Designing a nanobody against a Streptomyces dehydrogenase domain

An arginine, flanked by a tyrosine and a leucine, sits where a loop meets a helix near the end of the target chain. The target is a UDP-glucose/GDP-mannose dehydrogenase C-terminal domain-containing protein from Streptomyces triticiradicis, and the binder is a nanobody. Every structure and binding effect here is computed, not measured.

Target sequence: MGERGRPLTGARILIVGMAYKPGVEDLRESPALEIFDELARQGARVRFTDSMVRAAHVAGDIQESLLSPQTHEWDLVLVHTVHPGDDLTWLDDRDDVLDATYRLDTVAAKETL

Starting nanobody: EVQLVESGGGLVRAGGSLRLSCAASLRTSSIFILDMGWFRQDPGKEREFVAAIRWGSGSTSYPDSVKGRFTISKDNARNAVYLQMNNLKPEDTAVYYCAVSAIGLSRIVVETYWGQGTQVTVSS

Predicted structure:
């Protein structure tokens, strides 16, 4: 994916959830903003969808939340924030979803040092 | 990609307190912290989850075994977390490991990074 210097050139990437936490429309200090900007800097065509955030300043521009992201083609879907009541079942059959919502309490439950 | 430095372990009597610290050093600008937390382990056993804090929201999580006694906190500017352990019991004796869940954009992955561990010993 991509070239040296811009390794994600042309990749279509969706960020699900721009709010800094579930259930709010607040973007302040949200890691999703920094992630968006870095993906765009690396050459990706980045969009977001967030049921509570209608627009965000990202990558030097105002972008609006996608209303029907399932109708677009994506190379990667990054899930950052899931609000109460969000329906993400359209992602269940995809193999290009990166889940950034899971908590450490689920990661190493069965590892032995 | 992520280096963790723990401190604050030691020997304490039952009923006492300790405060653990962990600082994360990010090797590149393409790594973003998602969670930081603490695990503990006796040799030959599975790691036991102790505490975690979500980096953006500050939301915390604890198992019942430490809830009410342990408190995790963070310092975003230093990429650091702290574990205040009160009312310590002999059962809390373990090696405590700092952990970081981070997204790396160079490989587009979420990975967990571990510290080297710090020993906590609680004597009766």
């Amino acid at each position: 994916m991509g070239e040296r210097g811009r390794p994600l050139t042309g990749a279509r990437i969706l960020i699900v959830g721009m709010a800094y936490k579930p259930g709010v429309e607040d973007l302040r200090e949200s890691p999703a903003l920094e992630i968006f900007d870095e993906l765009a800097r690396q050459g990706a065509r980045v969009r977001f969808t967030d049921s509570m955030v209608r627009a965000a300043h990202v990558a030097g521009d105002i972008q609006e939340s996608l209303l029907s992201p399932q109708t677009h083609e994506w190379d990667l879907v990054l899930v950052h924030t899931v609000h109460p009541g969000d329906d993400l079942t359209w992602l269940d059959d995809r193999d290009d979803v990166l889940d950034a919502t899971y908590r450490l309490d689920t990661v190493a439950a069965k590892e032995t040092l | 990609e992520v280096q963790l430095v723990e401190s604050g372990g030691g020997l304490v009597r039952a009923g006492g307190s300790l405060r653990l610290s962990c600082a994360a050093s990010l090797r590149t600008s393409s790594i973003f912290i998602l969670d930081m937390g603490w695990f503990r382990q006796d040799p030959g056993k599975e790691r036991e989850f102790v505490a975690a804090i979500r980096w953006g929201s500050g939301s915390t999580s604890y198992p019942d075994s430490v809830k009410g006694r342990f408190t995790i906190s963070k310092d975003n500017a230093r990429n650091a977390v702290y574990l205040q352990m009160n009312n310590l019991k002999p059962e809390d004796t373990a090696v405590y490991y700092c952990a970081v869940s981070a997204i790396g954009l160079s490989r587009i992955v979420v990975e967990t990074y571990w510290g080297q561990g710090t020993q906590v010993t609680v004597s009766s």

Residues are numbered sequentially along each chain, not by an antibody scheme. Each mutant is made from the baseline, the best binder so far, and compared with it. The first baseline is the starting nanobody, which has no reliable modelled position on the target.

Say we engineer Phe32Lys in CDR1 and Ser57Ile in CDR2 into the binder. Is a gain, a loss or no real change predicted? A loss. One replacement trades an aromatic ring for a charge, and the other makes a polar position greasy. Neither mutant nor baseline docks convincingly, so contacts cannot explain the drop.

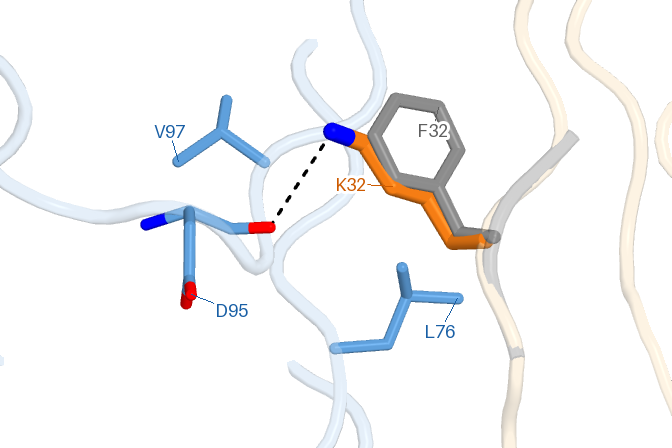
Phe32Lys near target Leu76, Asp95 and Val97, with the old binder overlaid on the new pose, the old side chain gray, the new one orange and target residues blue. Throughout, dashed lines are the polar contacts of just the one model drawn; some don't hold up in repeat predictions, and the text doesn't count them.

Is Phe32Leu with Ser61Leu, in CDR2, predicted to bind better than the baseline, worse or the same? Worse. These leucines bring no dependable docking either, and their separate effects are unknown.

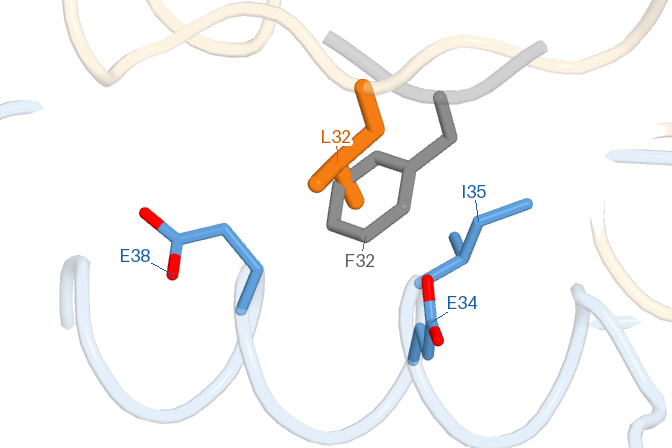
Phe32Leu with target Glu34, Ile35 and Glu38.

Can we order Asp35Glu, in CDR1, without worrying about losing binding? Yes, predicted binding improves. The binder now takes up a definite position. Glu35 lies against target Arg103 and Leu104, forming a salt bridge with the arginine and a hydrogen bond to the leucine's backbone. Glutamate carries the same charge as aspartate one carbon further out, and that reach probably lets it engage both partners. This mutant becomes the baseline.

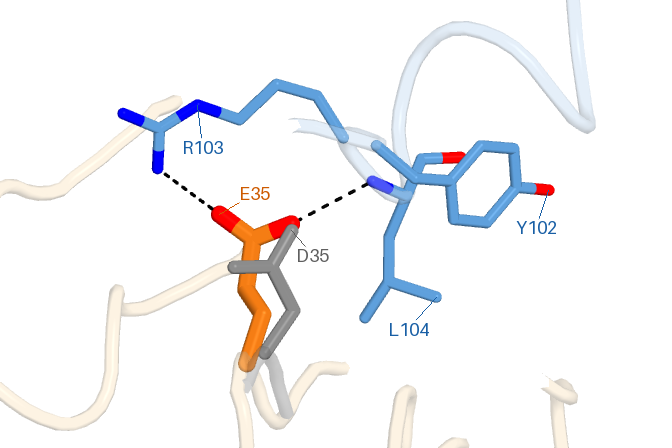
Asp35Glu with target Tyr102, Arg103 and Leu104.

Should we prioritize Gly56Lys in CDR2 with Ile108Arg in CDR3? No, predicted binding falls. In the baseline, Gly56 only grazes target Tyr20, Glu29 and Pro31, while Ile108 rests on target Leu8 and Leu76. The mutant's placement is uncertain. A charge probably suits those leucines poorly, though the lysine may share the blame.

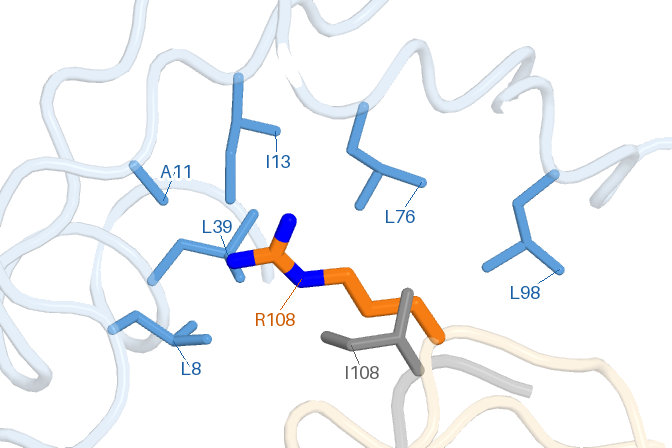
Ile108Arg overlaid on the baseline pose, near target Leu8, Leu39, Leu76 and Leu98.

Would Ser101Gly, in CDR3, hurt the binder's grip? Yes, it is predicted to weaken it greatly. Ser101 lies against target Leu104, and without this side chain the binder has no convincing pose. Glycine also frees the backbone, an effect that can depend on the surrounding sequence. One small contact does not readily explain so large a drop.

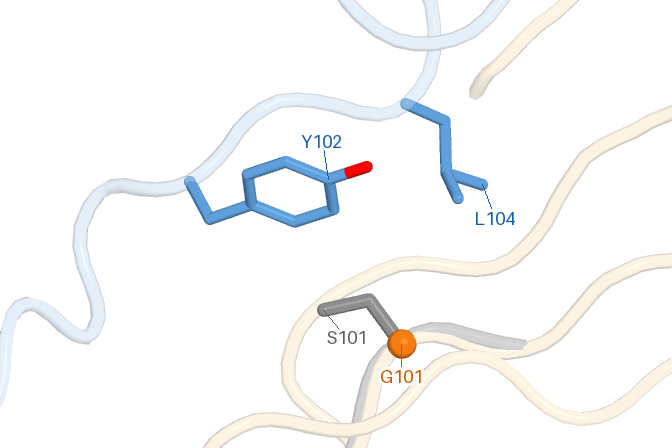
Ser101Gly overlaid on the baseline pose, beside target Tyr102 and Leu104.

What is the predicted effect of Ile108Asp on binding? Negative, and strongly so. The isoleucine's fit against target Leu8 and Leu76 gives way to uncertain docking. Burying a carboxylate means stripping away its water, and leucines offer nothing in return. This lone replacement suggests that the position needs a nonpolar side chain.

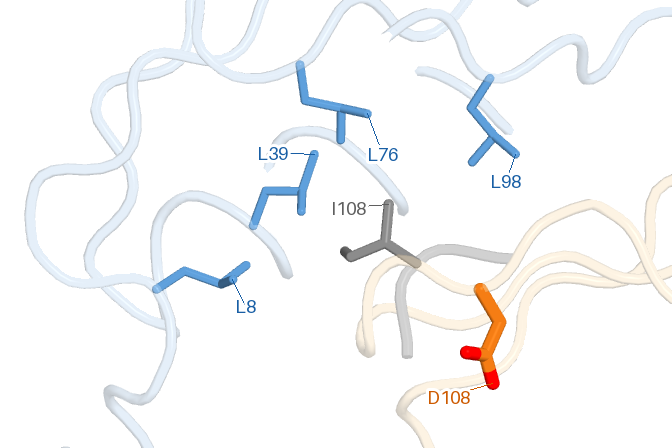
Ile108Asp overlaid on the baseline pose, near target Leu8, Leu39, Leu76 and Leu98.

Say we put Arg54Asn into CDR2. Do we expect a gain, a loss or no real change? A large loss. Arg54 hydrogen bonds to the backbone of target Ala100 and Tyr102 and lies along target Thr101 and Arg103. Asparagine would relieve the closeness of two positive charges, yet the mutant has no reliable pose. The arginine's reach and hydrogen bonds appear to outweigh any repulsion.

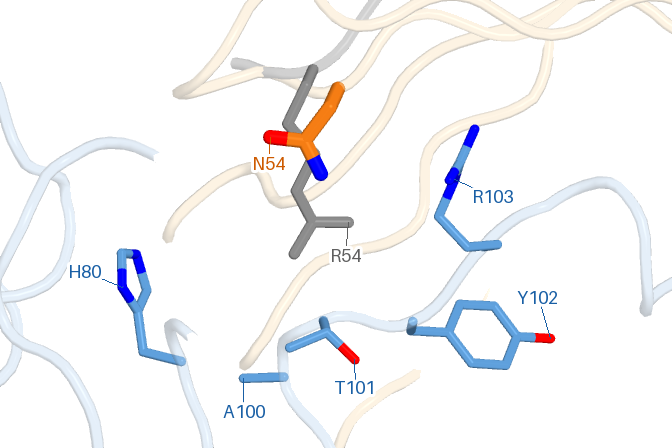
Arg54Asn with target His80 and Ala100 through Arg103.

How does Ser61Gly with Leu105Trp, in CDR3, compare with the baseline in predicted binding? It is worse. Ser61 only brushes target Asp105, whereas the binder's Leu105 nestles against Ile35, Glu38 and Leu39 on a target helix. The mutant cannot be placed with confidence. Tryptophan may be too bulky there, but the glycine could also contribute.

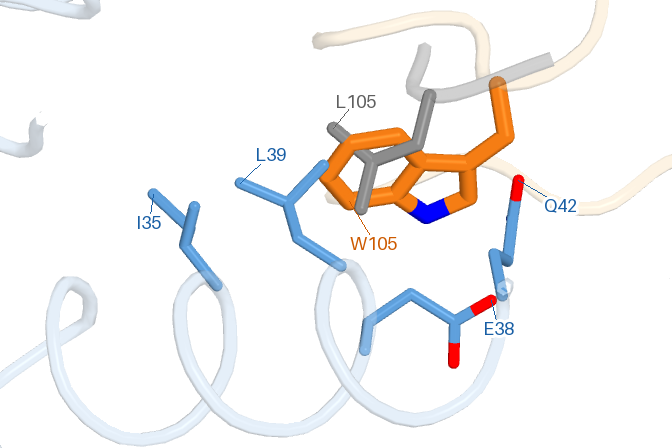
Leu105Trp with target Ile35, Glu38, Leu39 and Gln42.

Is Phe32Leu by itself safe to order? No, binding likely drops. Phe32 covers Glu34, Ile35 and Glu38 on the same target helix, and with leucine the docking becomes doubtful. Being hydrophobic is apparently not enough. A broad, flat ring probably spans the isoleucine and the glutamates' carbon stems better.

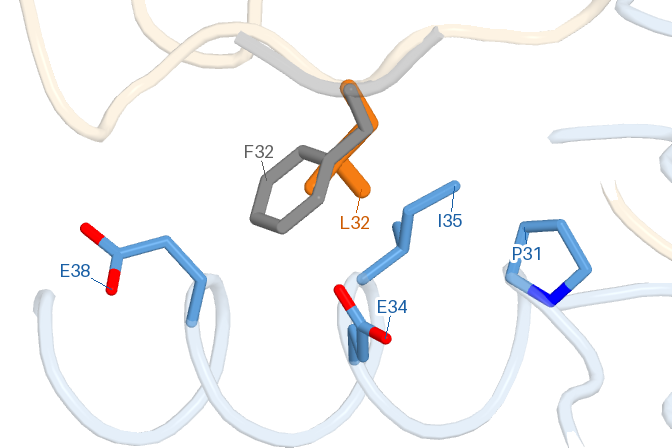
Phe32Leu overlaid on the baseline pose, near target Pro31, Glu34, Ile35 and Glu38.

Does Leu105Gly with Ile108Trp deserve priority? No, predicted binding falls sharply. Glycine removes the side chain that meets target Ile35, Glu38 and Leu39, while tryptophan puts a large ring where isoleucine fits target Leu8 and Leu76. No trustworthy pose remains. A cavity, crowding or both could be responsible.

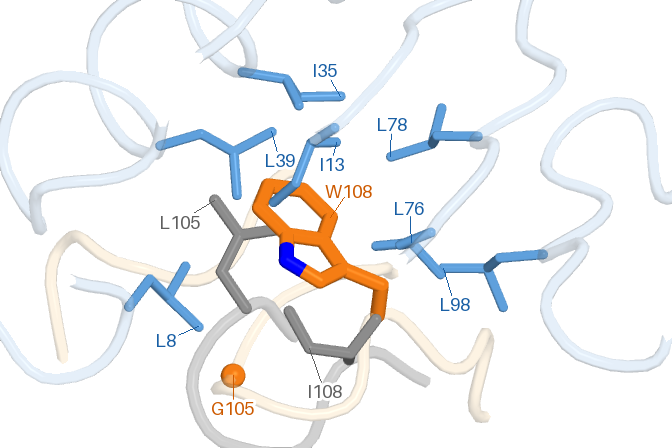
Leu105Gly and Ile108Trp overlaid on the baseline pose, near target Leu8, Ile35, Leu39, Leu76 and Leu78.

Would Ser61Lys loosen the binder's hold? No, it is predicted to tighten it. Where serine hardly reaches target Asp105, lysine lies against it and forms a salt bridge. Length and complementary charge probably explain the gain, which comes even though Arg54 loses contact with target Thr101 and the binder's Ala99 with target Leu104. Lys61 joins Glu35 in the baseline.

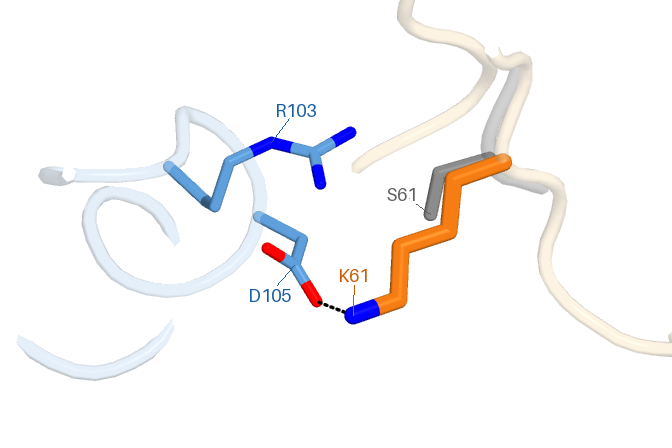
Ser61Lys with target Arg103 and Asp105.

How is Ser101Gly with Val109Gly expected to affect binding? Negatively, by a wide margin. Ser101 touches target Leu104, Val109 just skims target Leu98, and the mutant has no dependable placement. This pair of glycines may loosen CDR3 unhelpfully, but Ser101Gly alone already gives a large drop, so the valine's role is unclear.

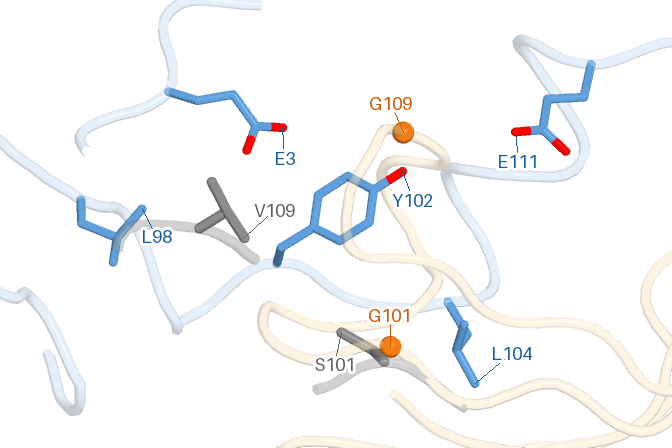
Ser101Gly and Val109Gly overlaid on the baseline pose, near target Leu98, Tyr102 and Leu104.

Suppose we build in Ser30Phe, in CDR1, and Arg54Lys. Is the prediction a gain, a loss or no real change? A large loss. Ser30 hydrogen bonds to target Glu38 and Gln42, which a phenylalanine side chain cannot do. Lysine keeps the charge of Arg54 but lacks the branched tip that can reach the backbone of both target Ala100 and Tyr102. Either change could account for the uncertain docking.

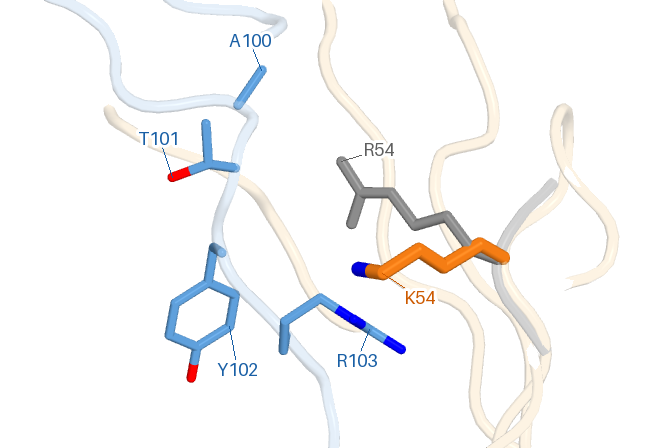
Arg54Lys overlaid on the baseline pose, beside target Ala100 through Arg103.

Is Phe32Tyr with Ser57His predicted to be better, worse or the same? Worse. His57 keeps the serine's contacts with target Tyr20 and Lys21, but Tyr32 retains only target Glu34, letting go of Ile35 and Glu38. Ser30 also loses its bond to target Gln42, and Arg54 its packing against target Arg103, although Ala99 regains target Leu104. The added hydroxyl may shift the ring on the helix, but histidine is not ruled out as a cause.

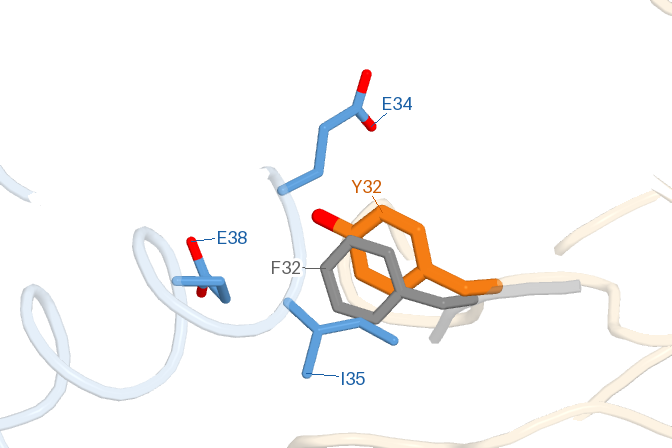
Phe32Tyr with target Glu34, Ile35 and Glu38.

Can we order Phe32Ser with Met36Arg, both in CDR1, and expect to keep binding? No, a steep drop is predicted. Serine gives up the ring that covers target Glu34, Ile35 and Glu38. Met36 scarcely meets target Leu104, so a charge there might instead disturb the nanobody's own packing. The mutant docks unreliably, and the two effects cannot be separated.

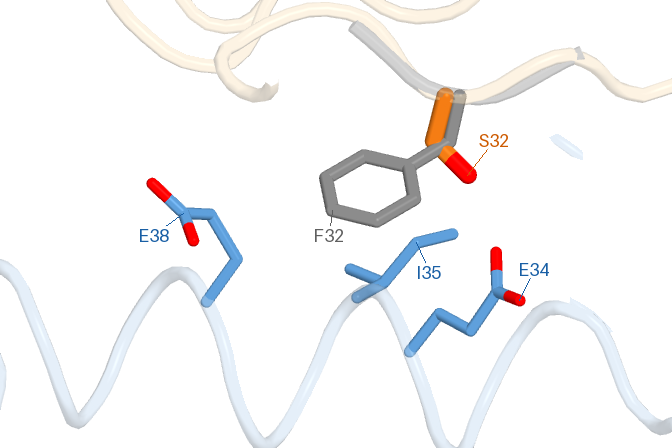
Phe32Ser with target Glu34, Ile35 and Glu38.

Should we prioritize Ser101Gly with Ser106Gly, also in CDR3? Yes, predicted binding rises. Gly101 only lightly touches target Tyr102 and Leu104, and Gly106 gives up the serine's faint contact with target Gly5. Elsewhere, Ala99 returns to target Leu104 and Thr112 gains a hydrogen bond to target Tyr102, so the loop may be settling differently. Since Ser101Gly fares badly in the earlier mutants, its effect evidently depends on context. Ser106Gly is never tried alone. Both glycines enter the baseline.

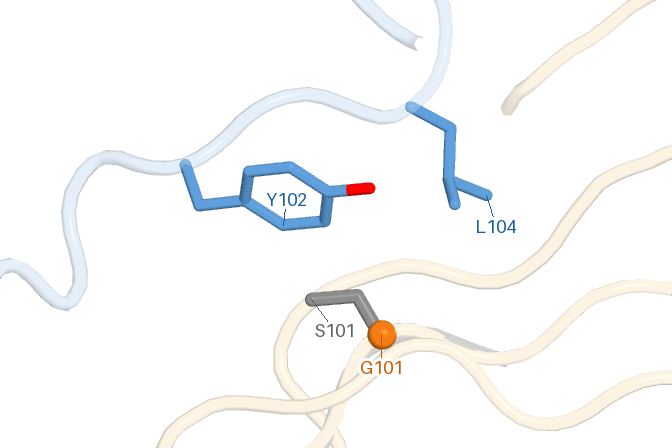
Ser101Gly with target Tyr102 and Leu104.

Would Ser30Arg with Glu35Ile hurt the grip? Yes, severely, according to the prediction. Isoleucine can make neither the salt bridge to target Arg103 nor the side-chain hydrogen bond to the backbone of target Leu104. Arginine replaces a small serine bonded to target Glu38 and Gln42. Docking becomes uncertain, which fits the earlier gain from Glu35, though the arginine may add to the damage.

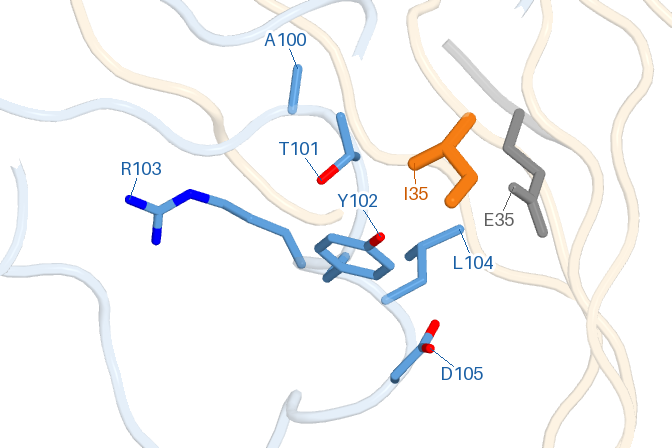
Glu35Ile with target Ala100 through Asp105.

What does Leu105Pro do to predicted binding? Weakens it, drastically. Leucine's contacts with target Ile35, Glu38 and Leu39 vanish, and proline makes no lasting ones. The binder's Ile103 also leaves target Ile35, Ser30 loses target Gln42, and Ser57 loses target Tyr20. Proline probably both removes a hydrophobic anchor and bends CDR3, with effects across the interface.

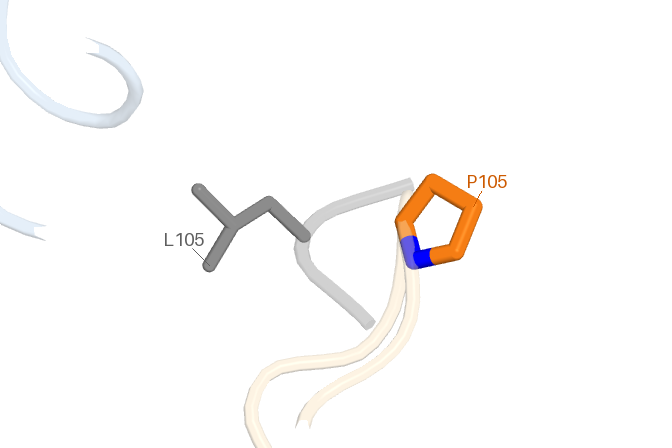
Leu105Pro with the old binder overlaid on the new pose and no target residue near enough to draw.

Say we add Val100Thr and Gly104Asn to CDR3. Is a gain, a loss or no real change computed? A gain. Thr100 brushes target Leu104 as valine does, and the binder's position 104 has no stable target contact before or after. Ala99 even loses target Leu104, and Ile108 loses target Leu8. The contacts do not explain the improvement, and neither replacement can be credited alone. Both are kept.

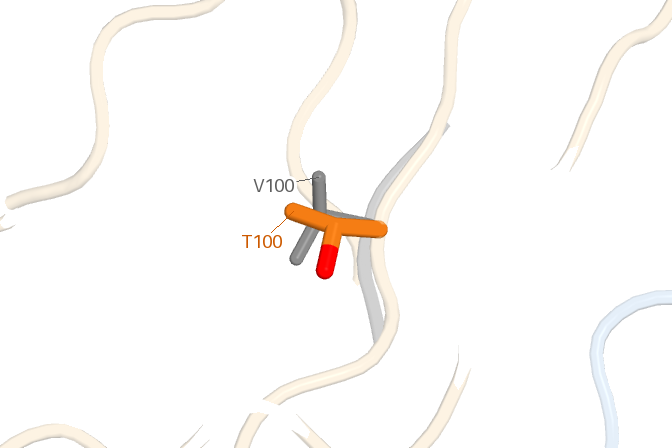
Val100Thr, with no target residue near enough to draw.

That mutant is the best design overall, carrying Asp35Glu, Ser61Lys, Val100Thr, Ser101Gly, Gly104Asn and Ser106Gly. It is predicted to bind far better than the starting nanobody, with moderate confidence in the modelled interface.

Final nanobody: EVQLVESGGGLVRAGGSLRLSCAASLRTSSIFILEMGWFRQDPGKEREFVAAIRWGSGSTKYPDSVKGRFTISKDNARNAVYLQMNNLKPEDTAVYYCATGAINLGRIVVETYWGQGTQVTVSS

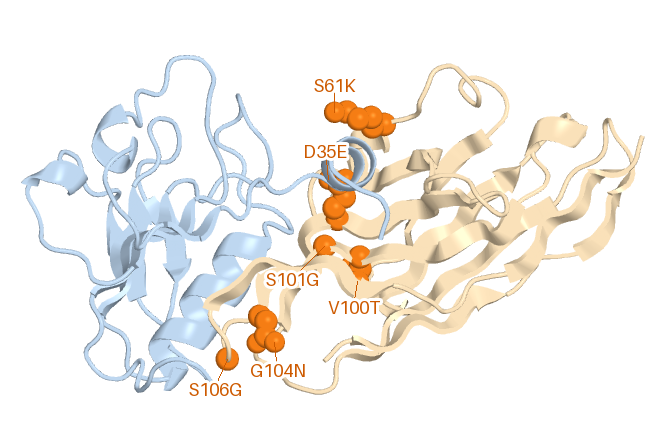
The final complex, with the target pale blue, the binder pale orange and side chains that differ from the start as orange spheres.

The predictions favor a binder that meets the target's stretch from Ala100 to Asp105 with long polar side chains: glutamate at 35 for target Arg103 and the Leu104 backbone, arginine at 54 for the target's Ala100 and Tyr102 backbone, and lysine at 61 for target Asp105. Around these, the binder's Phe39 and Ala52 pack against target Leu104, and Thr112 bonds to target Tyr102, although none of the three is varied.

On the neighboring target helix and strands, the predictions favor closely fitted nonpolar groups: phenylalanine at 32 over target Glu34, Ile35 and Glu38, leucine at 105 against target Ile35 and Leu39, and isoleucine at 108 on target Leu76. The binder's Ile103 adds packing with target Ile35, Leu78 and Leu98, and a small Ser30 bonds to target Gln42.

They argue against shortening the side chain at binder position 35 or 54, shrinking the ring at 32, and placing proline at 105 or a charge at 108. Tryptophan at 105 or 108 also looks unpromising, though it is seen only in paired replacements. Glycines in CDR3 are best judged in combination, since the same replacement can accompany either a predicted loss or a predicted gain.